The starting design is a 94-residue helical minibinder set against glyoxalase/bleomycin resistance protein/dioxygenase (MCEE, epi). Its third helix runs through the middle of the interface, with the first and fourth helices meeting the target on either side.

Target sequence: MGAVDHVGIASESIESAMAFWEILGFVPLQTHVNDEQGVKIKMLESPGSPTRIELLEPLGPDTPVGRFISRRGAGIQQLAIRVENIEESIARLVESGVRMVDQRPANGTEGSRIAFVHPSSTGGVLVELVEHAD

Starting binder sequence: SREERARALHEAFRRFVAEAEAESAKRGSSAEAQARVVRRFFEELRRVAEREGIPLDSIRRLVNLALWEILDLLPNLPPEELQRLKEEILGRRQ

Here is the predicted structure of the unmutated complex.
Amino acid sequence: MGAVDHVGIASESIESAMAFWEILGFVPLQTHVNDEQGVKIKMLESPGSPTRIELLEPLGPDTPVGRFISRRGAGIQQLAIRVENIEESIARLVESGVRMVDQRPANGTEGSRIAFVHPSSTGGVLVELVEHAD
Amino acid sequence: SREERARALHEAFRRFVAEAEAESAKRGSSAEAQARVVRRFFEELRRVAEREGIPLDSIRRLVNLALWEILDLLPNLPPEELQRLKEEILGRRQ
């Protein structure tokens, strides 16, 4: 029982990417810079959607998002799937032959727990499972 | 030194990419050889974090994003070995 939590979109420039989403009624939240990851992040919300848009601009070429753009161009970089029980989800995926980057949950933001799926098992999509603390 | 800290982490990532690409280009690359590429990356990140006073938990997202970008180049590295390397070098979440 999963739902899309957010979609991460790599862009060379958040500023140039914003206009489209604003026309569709998405509202920008605060921009954050994560120096360790080498990325500038802007979350976009819409009152009619529980799914958020996460715009990602690399701070330089030697960063994961920078490499993504260099190899694949701008576009959807990651898909975060909200799950109710992350241990059960991981167990079912592993039992079904899905390769995981994380065999056990790791801490995410705001008390969430996360696990990353190996890209070979998703057809090349970077998938993050997220269980919110609620 | 916020700028120096970020630069060191990104240089570690650049080196990881280069080593993974070189390993991927070899015929018959072993699981052990691929694990060594990842081990060097994690050890370098640990050294940077210790030098700069960065808690290892704070670089978790970088580690996972880096692995997402690179693991297709290291297809023979078993997921359980990857988990062991994370825990050995970067510590458990407790």

Helix 1 lies against the target's acidic loop residues D35, E36 and D62. Helix 3 covers nonpolar target residues such as P64, F116 and L126, while helix 4 follows the target loop from V101 to R104. All structures here are models, and each outcome is a prediction drawn from the modelled interface, not a measurement.

The first variant changes the binder's L to A at position 9 and L to K at position 62. Both leucines touch target E36, and L62 also meets target Q37 and P64. Computed binding goes down sharply from the start. The variant cannot be placed reliably, so the loss of nonpolar contact at either site is only a possible cause.

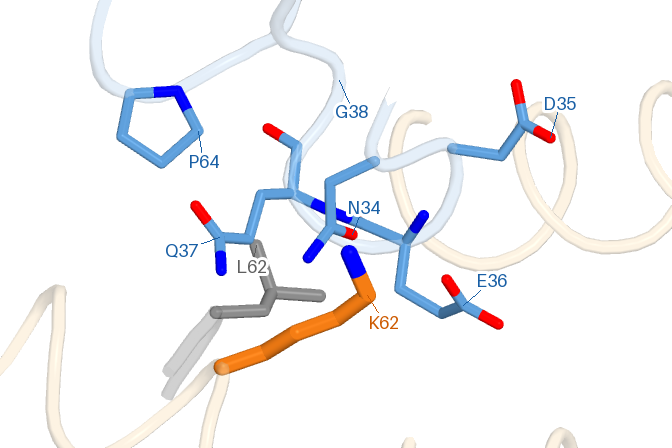
L to K at position 62, overlaid on the earlier pose, with the old side chain gray, the new one orange and target residues including E36, Q37 and P64 blue. Here and below, any dashes link polar atoms that lie close in one sampled model; the text goes by what most predictions agree on, which may be fewer bonds.

Mutating L to F at position 67 replaces a helix 3 leucine that rests against target V101. This variant greatly underperforms the start in silico. No dependable binding geometry emerges, and the rigid ring may be too bulky for the site.

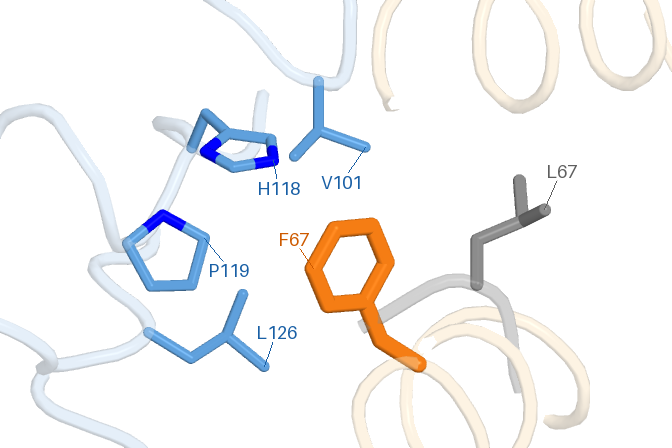
L to F at position 67, with target V101, H118, P119 and L126.

In helix 1, A to R at position 6 lengthens a side chain that touches target D35. The modelled interaction gets stronger, and this variant becomes the running best. The arginine keeps the contact and plausibly suits the acidic loop, though no salt bridge appears. Elsewhere, binder W68 gains a hydrogen bond to the backbone of target Q77.

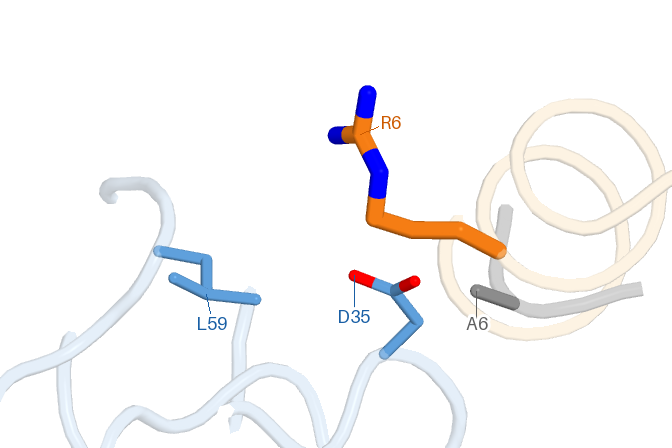
A to R at position 6, with target D35 and L59.

With R6 carried forward, L to R at position 71 alters a contact with target V101, H118 and P119. The mutation is predicted to destabilize the complex. The new arginine sits close to target R72 and the binder shifts, suggesting that like charges repel where leucine offered a nonpolar fit.

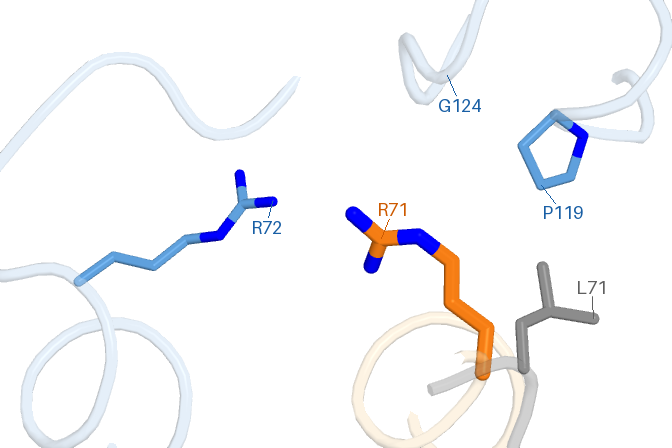
L to R at position 71, with the earlier binder overlaid on the new pose beside target R72, P119 and G124.

The next variant pairs L to S at position 62 with D to F at position 72. The leucine lies against target Q37 and P64, and the aspartate forms salt bridges with target R71 and R72. Computed binding goes down steeply. Serine hydrogen-bonds to the backbone of target E36, while phenylalanine only grazes target R71. Lost packing and lost charge pairing could both contribute.

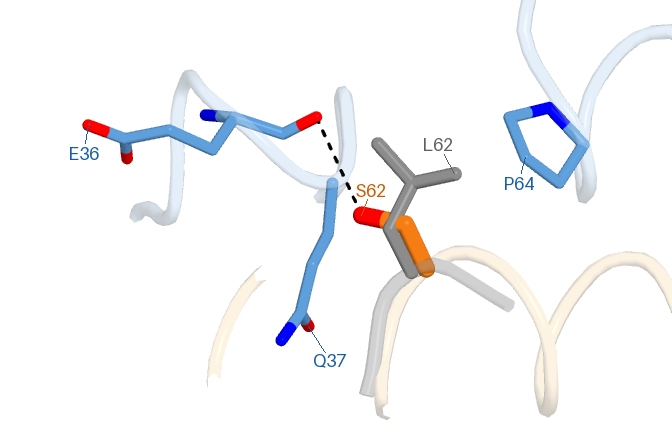
L to S at position 62, with target E36, Q37 and P64.

W to F at position 68 shrinks a ring that nestles among target F68, R72, Q77, P119 and L126 and hydrogen-bonds to the Q77 backbone. The modelled interaction gets much weaker. Phenylalanine reaches target P119, V125 and L126 but lacks tryptophan's breadth and ring NH donor, both of which probably matter here.

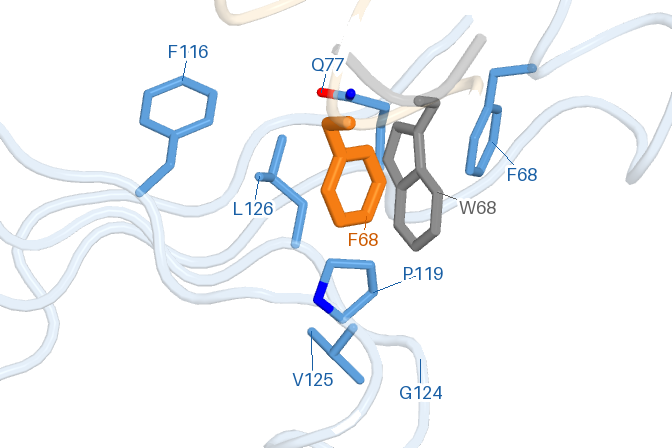
W to F at position 68, with target residues including F68, Q77, P119 and L126.

Two helix 1 mutations come together, H to N at position 10 and V to W at position 17, where the old residues touch target T63 and R67, respectively. Computed binding is essentially unchanged, and neither is kept. Asparagine makes little contact, while tryptophan meets target D62 and R67 and hydrogen-bonds to the D62 backbone. Binder F13 loses its contacts with target D62, T63 and R67, so gains and losses may cancel.

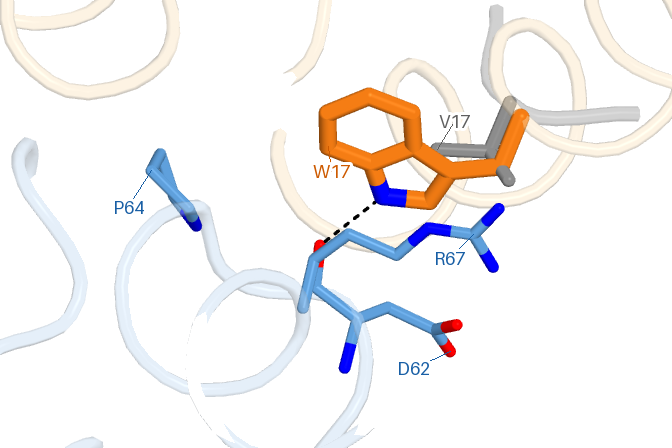
V to W at position 17, with target D62, P64 and R67.

V to R at position 17 and D to Y at position 72 replace the valine beside target R67 and the aspartate paired with target R71 and R72. In silico, the variant underperforms the running best by a wide margin. Its placement is uncertain, but adding a positive charge and removing a negative one would both be expected to clash with this arginine-rich helix.

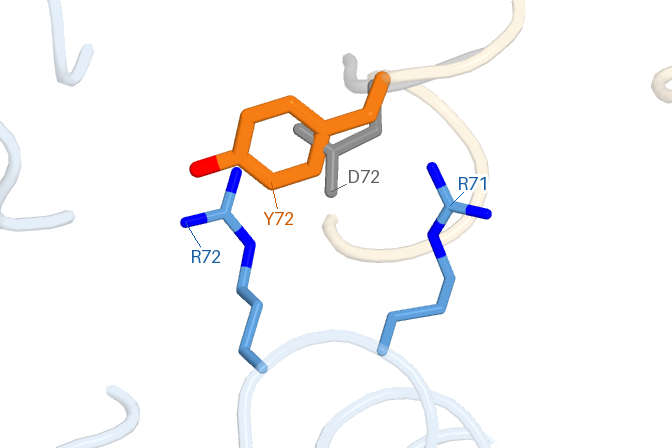
D to Y at position 72, overlaid on the earlier pose beside target R71 and R72.

Another variant combines L to A at position 67 with Q to F at position 83. The leucine touches target F116, and the glutamine lies along target D102 to R104, hydrogen-bonding to that loop's backbone. The pair is predicted to destabilize the complex severely. Alanine now contacts target L126, while phenylalanine stays against the loop without the hydrogen bonds. Too little bulk at position 67 or too much at 83 could be responsible.

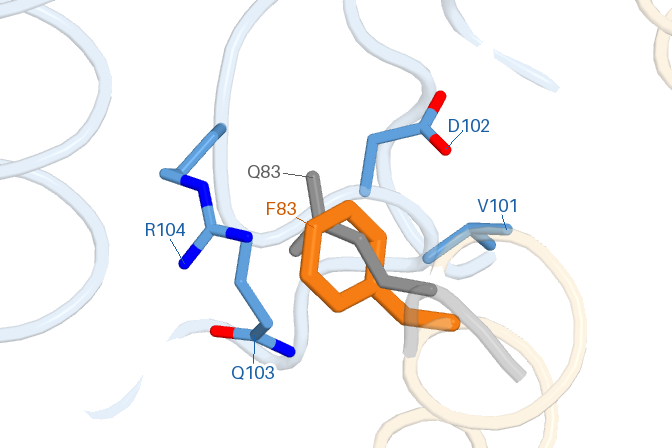
Q to F at position 83, with target V101, D102, Q103 and R104.

N to F at position 64 replaces a small polar residue that leans on target F116. Computed binding goes far down. The model gives no trustworthy arrangement, so contacts cannot explain the result, though crowding by the ring is conceivable.

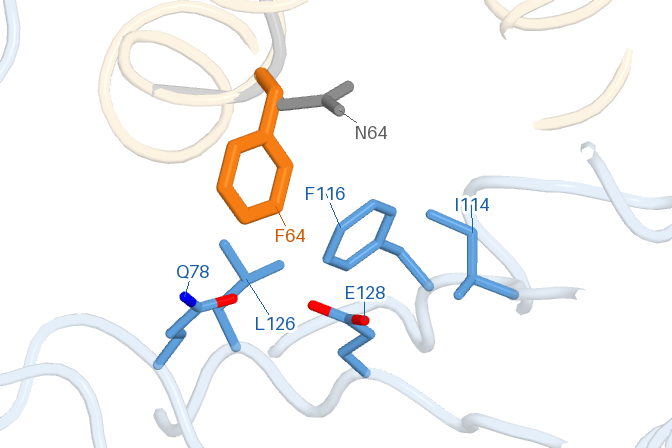
N to F at position 64, with target residues including I114, F116 and L126.

L to K at position 71 comes with D to S at position 72. The leucine contacts target V101, H118 and P119, and the aspartate pairs with target R71 and R72. The modelled interaction gets far weaker. No reliable complex results, perhaps because both mutations make the binder more positive opposite the target's arginines.

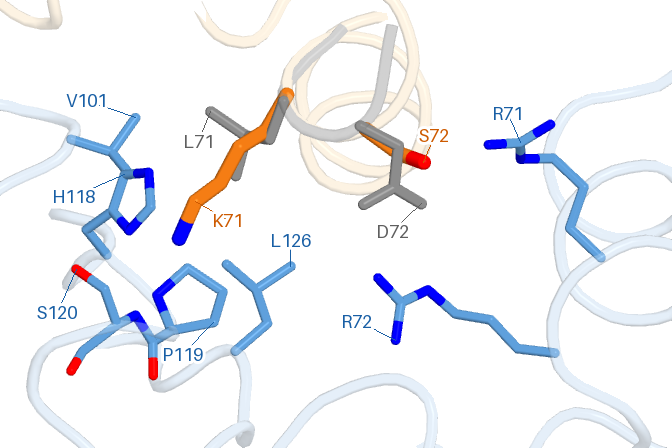
L to K at position 71 and D to S at position 72, overlaid on the earlier pose near target R71, R72, H118 and P119.

L to V at position 9 and S to N at position 58 change a leucine touching target E36 and a serine that skims target E36 and Q37. This variant outperforms the running best in silico, and both mutations are carried forward. Valine retains the contact and asparagine remains marginal, so local contacts do not explain the gain. A new hydrogen bond from binder H10 to the backbone of target D62 may reflect a small change in seating.

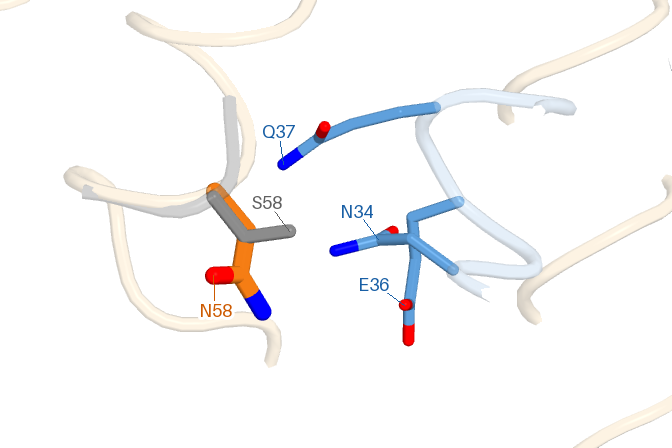
S to N at position 58, with target N34, E36 and Q37.

At the start of helix 1, R to F at position 5 replaces an arginine that forms a salt bridge with target E36. Computed binding goes down markedly. The ring lies against target D35 and E36 but cannot pair with their charges, and binder R14 also loses its salt bridge to target D62. These acidic loops appear to need charge pairing more than added bulk.

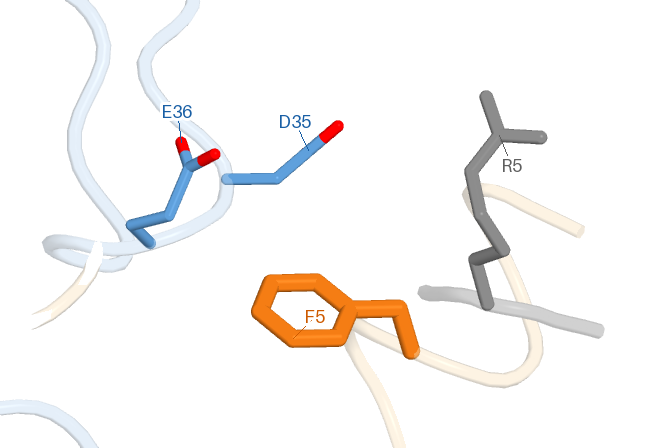
R to F at position 5, with target D35 and E36.

L to I at position 71 is combined with Q to G at position 83. In the running best, the leucine touches target P119 and the glutamine hydrogen-bonds to the backbone of target Q103 and R104. Together the mutations are predicted to stabilize the complex, and both are kept. Isoleucine contacts target H118 and P119, glycine only brushes the loop, and binder N58 gains hydrogen bonds to target N34 and Q37. The binder may settle more favorably overall, but neither mutation can be credited alone.

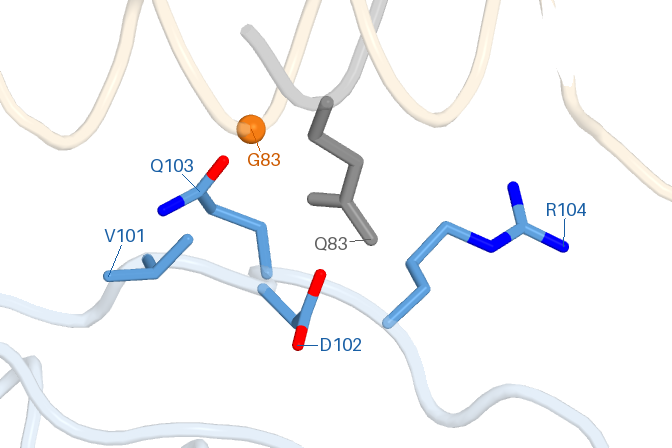
Q to G at position 83, with target V101, D102, Q103 and R104.

V to D at position 17 and G to T at position 83 alter two light contacts, the first with target R67 and the second with target V101 and Q103. The modelled interaction gets weaker. Aspartate forms a salt bridge with target R67, and threonine hydrogen-bonds to the backbone of target M100. However, binder N58 loses its bonds to target N34 and Q37, so distant losses may outweigh the local gains.

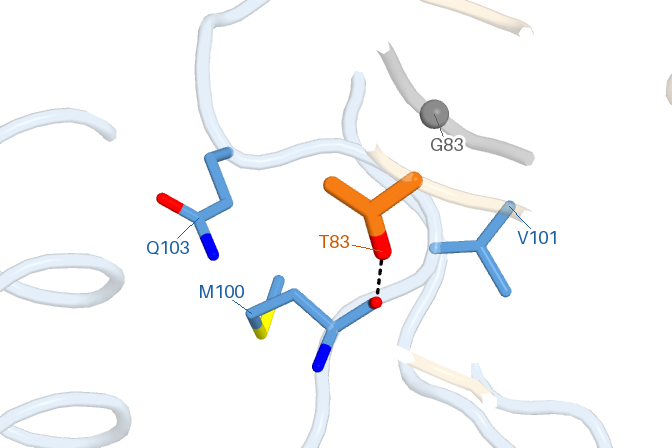
G to T at position 83, with target M100, V101 and Q103.

F to Y at position 13 accompanies G to R at position 83. The phenylalanine covers target D62, T63, P64 and R67, while the glycine scarcely reaches target V101 and Q103. The variant underperforms the running best in silico. Tyrosine keeps the same partners, whereas arginine comes up against target R104. Repulsion there is a plausible cause, although the added hydroxyl is not tested separately.

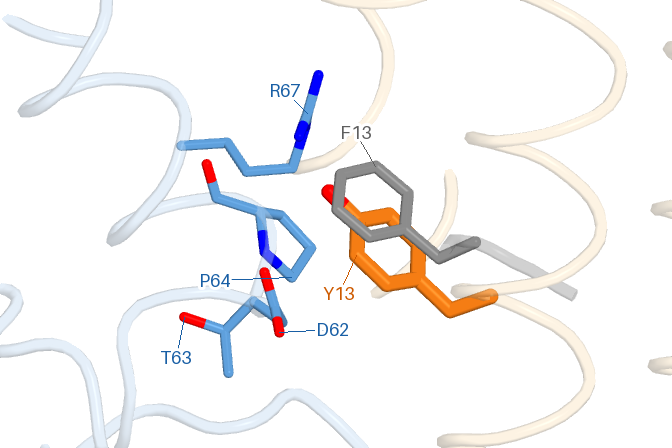
F to Y at position 13, with target D62, T63, P64 and R67.

The best design overall carries A to R at position 6, L to V at position 9, S to N at position 58, L to I at position 71 and Q to G at position 83. It far outperforms the start in silico, and its interface is modelled with confidence.

Final binder sequence: SREERRRAVHEAFRRFVAEAEAESAKRGSSAEAQARVVRRFFEELRRVAEREGIPLDNIRRLVNLALWEIIDLLPNLPPEELGRLKEEILGRRQ

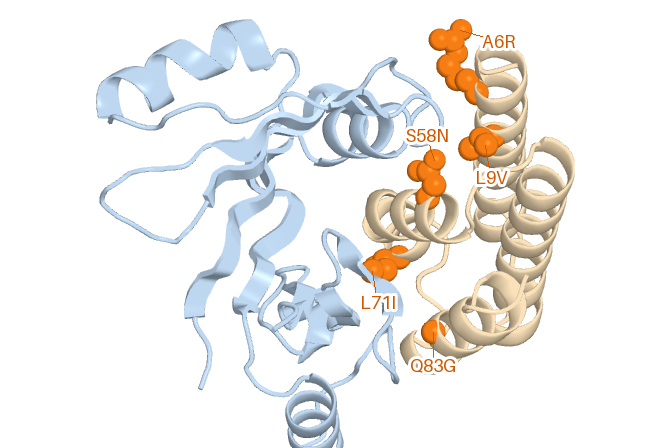
The whole final complex, with the target pale blue, the binder pale orange and the side chains that differ from the start as orange spheres.

The predictions favor a closely fitted, largely nonpolar center on helix 3. Tryptophan at position 68 supplies both broad packing and a hydrogen bond to the backbone of target Q77. Around it, the favored residues are leucine at positions 62 and 67, a compact asparagine at 64, and an aliphatic side chain at 71, facing target H118 and P119.

Around this center, the predictions favor complementary charges. Binder arginines at positions 5 and 6 face target E36 and D35, and aspartate at position 72 faces target R71 and R72. Valine at position 9, a hydrogen-bonding asparagine at 58 and glycine at 83 also belong to the best combination, though each is supported only by paired mutations.

The modelled results argue against phenylalanine at positions 5, 64, 67 and 68, and against positive charge at 71. With less certainty, they also disfavor polar replacements at 62, loss of the acid at 72 and bulky residues at 83. A new salt bridge or hydrogen bond need not raise predicted binding when contacts elsewhere are lost along with it.